Student: The target is a 14-3-3 domain-containing protein: MTQPRNSLVQKARLAEQAERYDDMAAAMKSVTELNEALSNEERNLLSVAYKNVVGARRSSWRVISSIEQKTSTDGNEKKIEMVRAYREKIEKELEAVCQDVLNLLDNFLIKNCSDTQHETGPSRLVLVCSKTSLMSMAMAFKPLGQLC

The starting antibody Fv is: VH: QVQLQQSDAELVKPGASVKISCKASGYTFTDYDMHWAKQKPEQGLEWIGYIDPKKGITKYNEKFKGKATLTADKSSSTAYMQLNSLTSEDSAVYFCKRYFGPHWGQGTTLTVSS VL: DIQMTQSPASLSVSVGETVTITCRASENIDGELAWYQQKQGKSPQLLVYAASKLADGVPSRFSGSGSGTQYSLKINSLQSEDFGSYYCQHELYPPYTFGGGTRLEIK

This is the structural model for those sequences.
């Protein structure tokens, strides 16, 4: 059973107020997957959600990477391995978020924002999934929202 | 200890190609992207692009597409930048830099002179 | 592409003075900004990352601040070893452009 569209949008609004951005992104992902054009508010909710999800992971990645750099000179092999494993866990979370955004863009957002009559429609977005480019994923929705 | 050791300075003629190397040590080479930058004395720093040595993914500043080609050799922990069709505008110091943190190579000076 | 406008281009000040260098991004970069110091003939050295976090070993007289499109590097009680060039760079999405640089000269 799927939730009604308006309930999912309301869930995203509540999740934003509660600062639960993973829940917010999940709700707006579900709205997007209904394969209907998003309103201006809905595009903004989607953008805010993924911007915060990515931002939190990027911040965590920088913290862990700094700890890893300091720990590499300690000689404590167990700690070094634990820190590296935790950084890799964060990287996998970022890759999963990247894949969510790519799937939403490729399968829903561009198609529902298409301008079959004009060349002024949405531009093809090029996203690169690496440690560096994962940090720019949340900003990809802002230009798309303006074009639709 | 993280080190990025770049190849020696190059003096080359216009129209030639050059391949600058950046050998990494003191960390797992495939865990971090490698970035490249150009610096001319009067123009400051320009970002050229990066390579993800694990996946082979590259991204270039549009200005350097066709000019620069980034590669990585996992077995030697070495990143490479090839510069083609050299002109005097390519004379600069070129740096490699590991993403994230303070780790820069020492720079490779390229002089293109007839 | 995000353009970084850095000011001033050069600055001549006395030891002990406070210096502020600014960097404006052409769009919101969400604090994804680094500051570098470069001495003549050397590689750049990281001062600040994530807009406000000091890199290891950087004296506390350096500080970064800002949000959105406006960012600043502040040097309190300038020392003679602080002369050189300073660059900002955004790290939000490619191309990761640098500001034009600020040459800091000690009177």
């Amino acid at each position: 059973m799927t939730q009604p569209r308006n309930s999912l949008v309301q869930k995203a609004r509540l999740a934003e107020q509660a600062e639960r951005y993973d829940d917010m992104a999940a709700a707006m992902k579900s709205v997007t997957e209904l394969n209907e054009a998003l309103s201006n508010e809905e595009r903004n909710l989607l953008s805010v959600a993924y911007k915060n999800v990515v931002g939190a992971r990027r911040s965590s990645w920088r913290v862990i990477s700094s700890i890893e750099q300091k720990t590499s000179t300690d000689g404590n092999e167990k700690k070094i391995e634990m820190v590296r494993a935790y950084r890799e866990k964060i990287e996998k979370e970022l890759e999963a978020v990247c894949q969510d955004v790519l799937n939403l863009l490729d399968n829903f957002l561009i198609k529902n924002c298409s301008d079959t009559q004009h060349e002024t429609g949405p531009s093809r977005l090029v996203l690169v999934c690496s440690k560096t480019s994962l940090m720019s994923m949340a900003m990809a929705f802002k230009p798309l929202g303006q074009l639709c | 200890q993280v080190q990025l050791q770049q190849s020696d300075a190059e003096l080359v003629k216009p129209g030639a190609s050059v391949k600058i190397s950046c050998k990494a040590s003191g960390y797992t080479f495939t865990d971090y992207d490698m970035h490249w930058a150009k610096q001319k004395p009067e123009q400051g720093l320009e970002w050229i692009g990066y390579i993800d040595p694990k996946k082979g993914i590259t991204k270039y500043n549009e200005k350097f597409k066709g000019k620069a080609t980034l590669t990585a050799d996992k077995s030697s922990s070495t990143a490479y930048m090839q510069l083609n069709s050299l002109t005097s505008e390519d004379s600069a110091v070129y740096f490699c830099k590991r993403y994230f943190g303070p780790h820069w190579g020492q720079g490779t000076t390229l002089t293109v002179s007839s | 592409d995000i353009q970084m406008t850095q000011s001033p281009a050069s600055l001549s000040v006395s030891v002990g003075e406070t210096v502020t260098i600014t960097c404006r991004a052409s769009e919101n970069i969400d604090g994804e900004l680094a500051w570098y110091q470069q001495k003549q003939g050397k590689s750049p050295q990281l001062l600040v990352y994530a807009a406000s976090k000091l890199a290891d070993g950087v004296p506390s007289r350096f500080s970064g601040s800002g949000s959105g499109t406006q960012y600043s590097l502040k040097i309190n009680s300038l020392q003679s070893e602080d002369f050189g060039s300073y660059y900002c760079q955004h790290e939000l999405y490619p191309p990761y452009t640098f500001g034009g640089g600020t040459r800091l000269e000690i009177k």

How does it sit?

Tutor: Structures and binding effects here are all computed, with none tested experimentally. Numbering is sequential along each chain.

VH Tyr32, Tyr99 and Phe100 gather around Trp61 on a target helix, while VH Asp33, His35 and Tyr50 hydrogen-bond to the target loop around Thr132. Salt bridges join VH Asp31 to target Arg84 and Arg87, VL Asp30 to target Lys51, and VL Glu32 to target Arg58 and Arg62.

Student: The first step changes VH His35 to Gln, VH Tyr99 to His and VL Pro94 to Phe. What happens?

Tutor: His35 hydrogen-bonds to target Thr132, Tyr99 rests against target Trp61, Thr132 and Met135, and Pro94 grazes target Ser136. The variant comes out far behind in the prediction, with no reliable placement. Shrinking Tyr99 may weaken a link between helix and loop, though any of the mutations could be responsible.

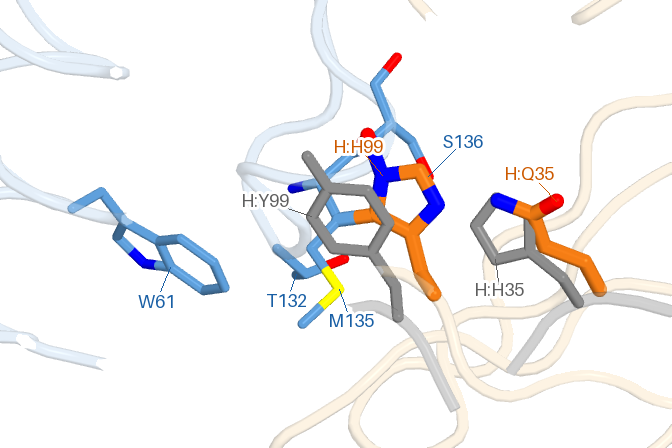
VH Tyr99 to His and His35 to Gln, with old side chains gray, new ones orange, and target Trp61, Thr132 and Met135 blue. Each close-up shows one of several predicted models, with close polar atoms joined by dashes; the text follows the consensus of the predictions, so the two can differ.

Student: What about VL Asp30 to Glu and VL Tyr96 to Lys?

Tutor: Asp30 pairs with target Lys51, and Tyr96 hydrogen-bonds to the backbone of target Thr132. These mutations are predicted to diminish binding sharply, and the new contacts are uncertain. Since Glu keeps the charge, a Lys beside the uncharged Thr132 is the likelier problem.

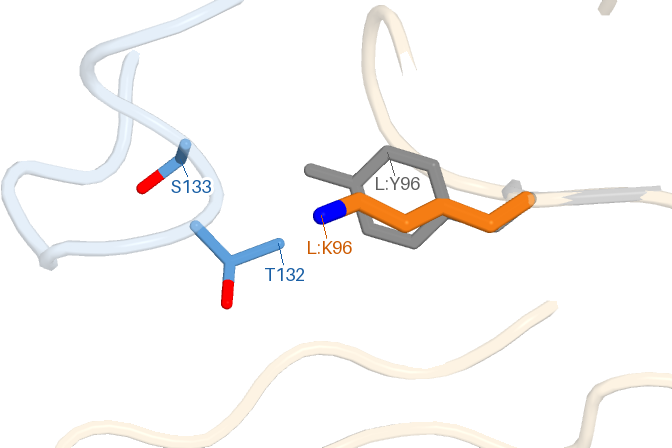
VL Tyr96 to Lys, overlaid on the earlier pose near target Thr132 and Ser133.

Student: And VH Thr28 to Ser, Lys59 to Arg and Gly101 to Asn?

Tutor: Thr28 lies against target Arg84, while Lys59 and Gly101 only brush target Val126 and Gln69, respectively. This step is predicted to destabilize the complex greatly. No dependable arrangement emerges, and those modest original contacts do not explain the loss.

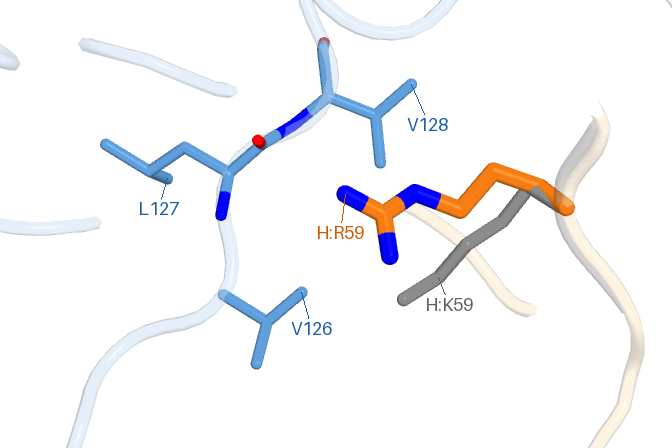
VH Lys59 to Arg, overlaid on the earlier pose near target Val126, Leu127 and Val128.

Student: How do VH Thr28 to Ile and VH Tyr32 to Arg fare?

Tutor: Thr28 touches target Arg84, and Tyr32 meets target Trp61 and hydrogen-bonds to target Glu68. The pair comes out ahead in the prediction and becomes the current lead. Ile28 keeps the Arg84 contact. Arg32 lies along Trp61 and forms a salt bridge with Glu68, which may outweigh repulsion from nearby target Arg87. VL Tyr49 and Glu91 also engage target Arg62, and VH Arg98 bonds to target Gln69, so the benefit may be spread out.

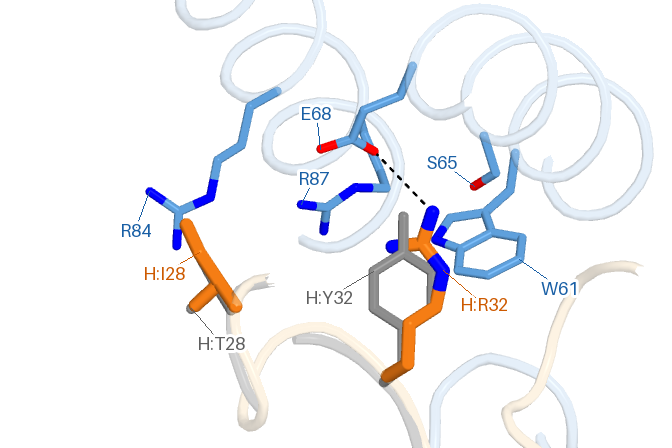
VH Tyr32 to Arg and Thr28 to Ile, with target Trp61, Glu68, Arg84 and Arg87.

Student: From that lead, what do VH Asp33 to Leu and VH Tyr99 to Val do?

Tutor: Asp33 now hydrogen-bonds to target Ser133, and Tyr99 spans target Trp61 and Met135. Binding is predicted to diminish greatly, with no trustworthy pose. Leu has no polar side chain to offer, and Val is probably too short to replace the ring.

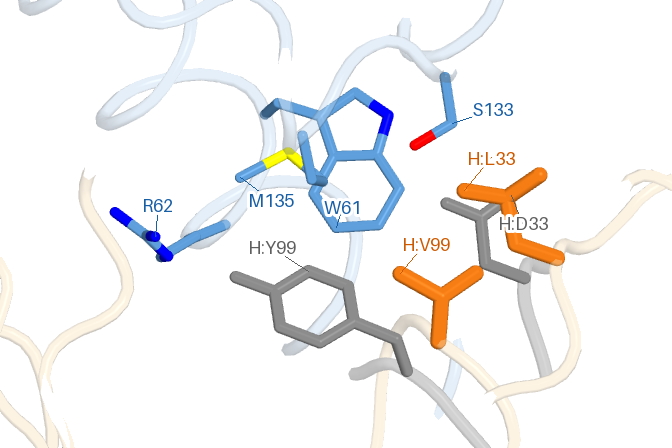
VH Tyr99 to Val and Asp33 to Leu, overlaid on the earlier pose near target Trp61, Ser133 and Met135.

Student: What about VH Arg32 to Asp with VH Pro102 to Asp?

Tutor: Arg32 pairs with target Glu68, while Pro102 has no lasting target contact. This variant falls far behind the current lead in the prediction. Its placement is unclear, but Asp32 would plausibly repel Glu68 and cover less of target Trp61 than either Tyr or Arg.

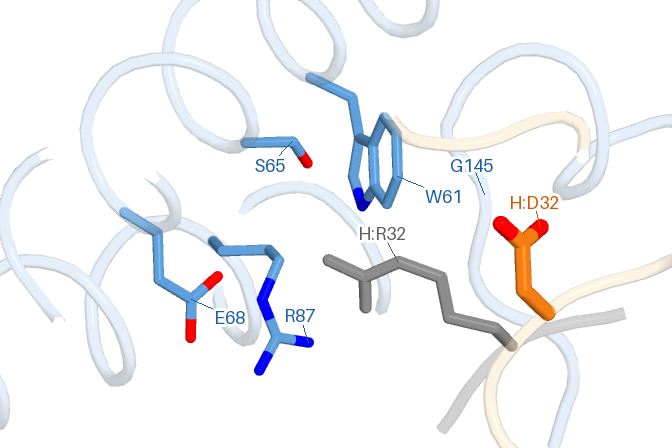
VH Arg32 to Asp, with target Trp61, Glu68 and Arg87.

Student: And VL Asp30 to Tyr with VL Glu32 to Met?

Tutor: Asp30 pairs with target Lys51, and Glu32 with target Arg58 and Arg62. Replacing both is predicted to destabilize the complex severely. No pose is convincing, probably because neutral side chains cannot complement this positive patch.

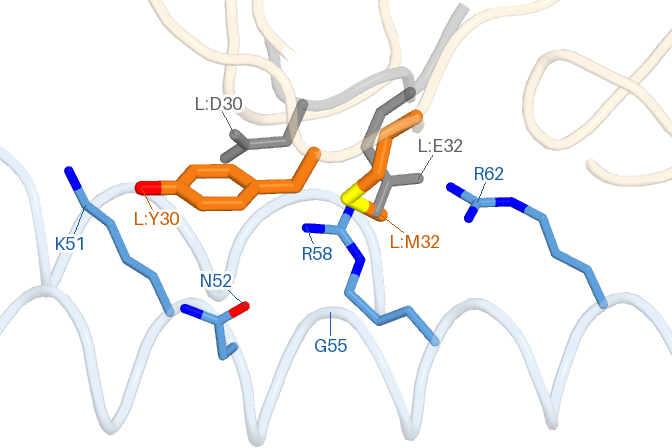
VL Glu32 to Met and Asp30 to Tyr, with target Lys51, Arg58 and Arg62.

Student: What follows from VH Ile28 to Asp and VL Tyr96 to Ile?

Tutor: Ile28 leans on target Arg84, and Tyr96 now touches target Ser136 and bonds to its backbone. The prediction is about level, so the current lead stays. Asp28 gains a salt bridge to Arg84, while Ile96 loses steady contact. The effects may cancel, or both may be small.

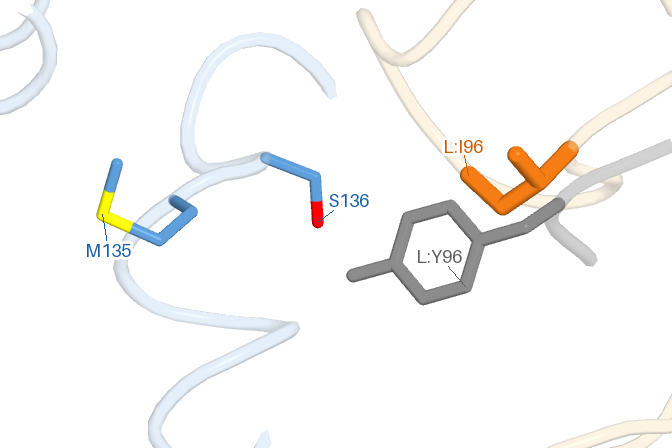
VL Tyr96 to Ile, with target Met135 and Ser136.

Student: How about VH Arg32 back to Tyr, VH Gly101 to Pro and VL Tyr96 to Ser?

Tutor: Arg32 contacts target Trp61, Glu68 and Arg87, Gly101 has no steady partner, and Tyr96 meets target Ser136. Together the mutations are predicted to boost binding, and all three enter the current lead. Tyr32 hydrogen-bonds to Glu68, Ser96 makes no lasting contact, and Pro101 settles against target Ser65 and Gln69. Proline may add contact surface and stiffen its loop, although its contribution is not isolated.

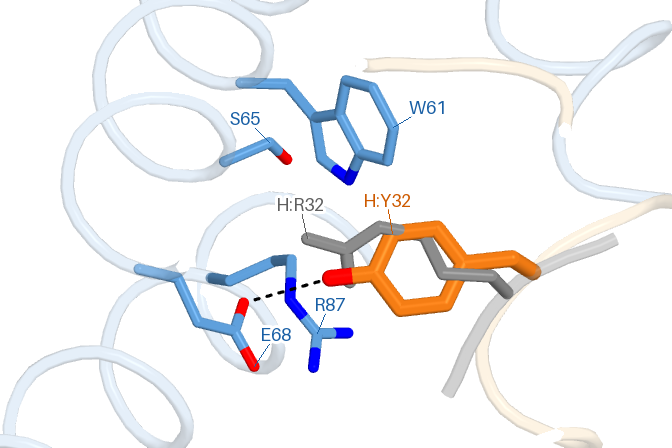
VH Arg32 to Tyr, with target Trp61, Ser65, Glu68 and Arg87.

Student: What of VH Asp31 to Tyr, VL Asp30 to Asn and VL Tyr93 to Thr?

Tutor: Asp31 pairs with target Arg87, though near target Glu68 and Glu88. Asp30 pairs with target Lys51. Tyr93 covers target Ser136, Ala138 and Met139 and hydrogen-bonds to target Lys142. In the prediction this step comes out far behind, without a reliable pose. Losing salt bridges and loop coverage probably outweighs any relief from acidic repulsion.

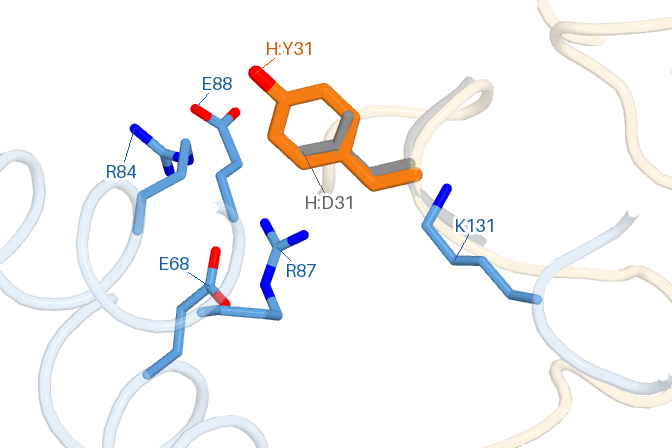
VH Asp31 to Tyr, overlaid on the earlier pose near target Glu68, Arg84, Arg87 and Glu88.

Student: And VL Glu32 to Gln with VL Tyr93 to Leu?

Tutor: Glu32 bridges target Arg58 and Arg62, while Tyr93 lies across the target loop around Met139. The pair is predicted to diminish binding. Gln32 keeps only a hydrogen bond to Arg62, and Leu93 touches only target Lys142, suggesting that the charge, the broad ring or both matter.

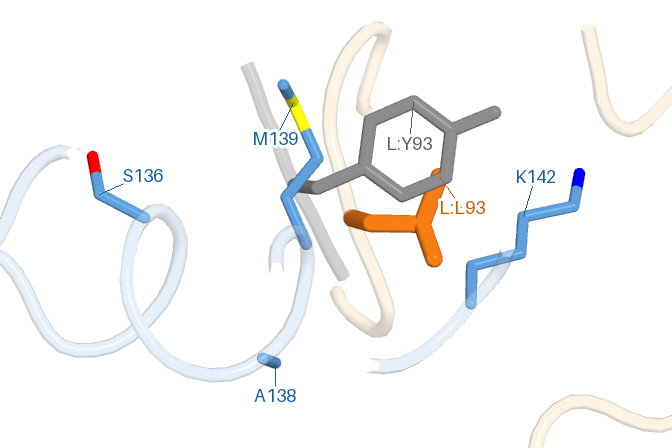
VL Tyr93 to Leu, with target Ser136, Ala138, Met139 and Lys142.

Student: What happens with VH Phe29 to Leu and VH Tyr50 to Leu?

Tutor: Phe29 has no steady target contact, whereas Tyr50 hydrogen-bonds to target Ser130 and Ser133 and rests on target Thr132. This step is predicted to stabilize the complex and becomes the current lead. Leu29 still lacks a target partner, and Leu50 merely grazes target Ser136, so their contacts do not explain the gain. The fit may shift, since VH Asp31 regains its salt bridge to target Arg84 and VL Tyr93 reaches target Ala140.

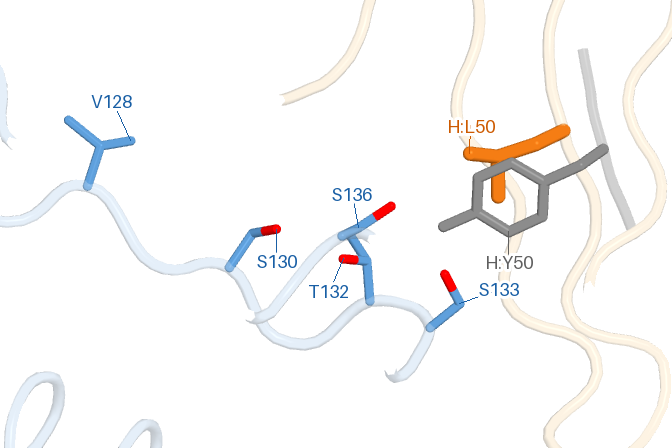
VH Tyr50 to Leu, with target Ser130, Thr132, Ser133 and Ser136.

Student: How about VH Phe100 to Val and VL Asn28 to Tyr?

Tutor: Phe100 presses against target Trp61 and Arg62, and Asn28 skims target Lys51. The variant comes out far behind in the prediction. Both new residues keep those partners, but VH Lys55 loses its salt bridge to target Glu95. The smaller Val may fill the helix site less well, though Tyr28 could contribute.

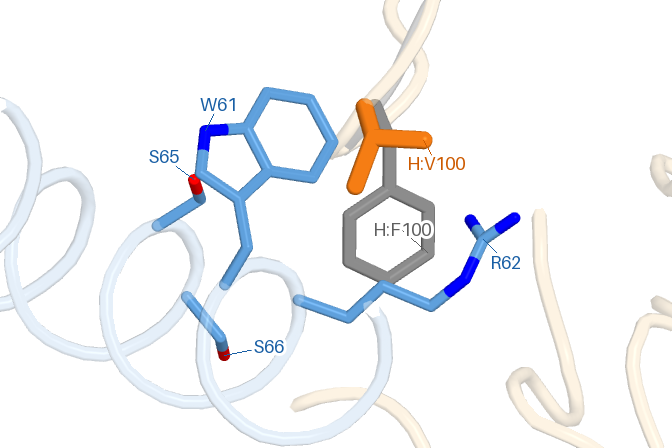
VH Phe100 to Val, with target Trp61, Arg62, Ser65 and Ser66.

Student: And VH Ile28 to Ala with VH Leu50 to Lys?

Tutor: Ile28 now only brushes target Arg84, as Leu50 does target Ser136. These mutations are predicted to destabilize the complex. Ala28 has no steady contact, Lys50 just reaches Ser136, and VL Pro94 no longer rests on that serine. A charge without a partner beside this loop may be costly.

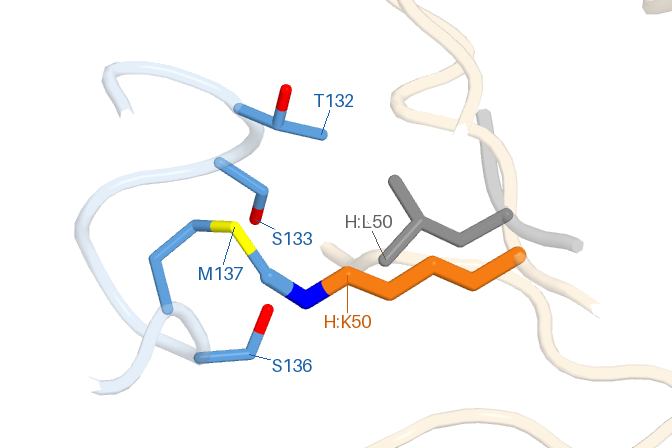
VH Leu50 to Lys, with target Thr132, Ser133, Ser136 and Met137.

Student: Which design is best overall?

Tutor: It carries VH Thr28 to Ile, Phe29 to Leu, Tyr50 to Leu and Gly101 to Pro, plus VL Tyr96 to Ser. It comes out far ahead of the start in the prediction, with moderate confidence in its interface.

Its sequence is: VH: QVQLQQSDAELVKPGASVKISCKASGYILTDYDMHWAKQKPEQGLEWIGLIDPKKGITKYNEKFKGKATLTADKSSSTAYMQLNSLTSEDSAVYFCKRYFPPHWGQGTTLTVSS VL: DIQMTQSPASLSVSVGETVTITCRASENIDGELAWYQQKQGKSPQLLVYAASKLADGVPSRFSGSGSGTQYSLKINSLQSEDFGSYYCQHELYPPSTFGGGTRLEIK

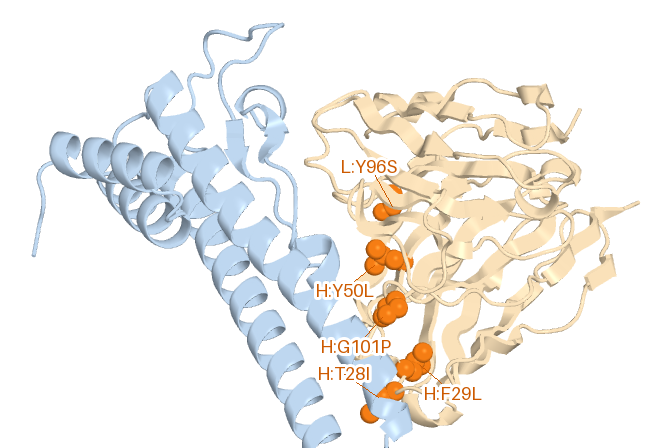
The final complex, with the target pale blue, the binder pale orange and side chains that differ from the start as orange spheres.

Student: What does this target want from a binder?

Tutor: The mutations come in groups, so preferences at single positions are inferences. The predictions favor aromatic rings at VH 99 and 100 against target Trp61, and Tyr at VL 93 near target Ala140 and Lys142. They favor acids at VL 30, VL 32 and VH 31, facing target Lys51, Arg58, Arg62, Arg84 and Arg87. VH 32 suits Tyr or Arg as a partner for target Glu68, VH Asp33 supplies a hydrogen bond to the target loop, and Pro at VH 101 fits against target Ser65 and Gln69.

VH 50 and VL 96 can give up Tyr for smaller uncharged residues. The predictions argue against Lys at either, an acid at VH 32, shrinking the central aromatics, or neutralizing the acids that face the target's positive patches.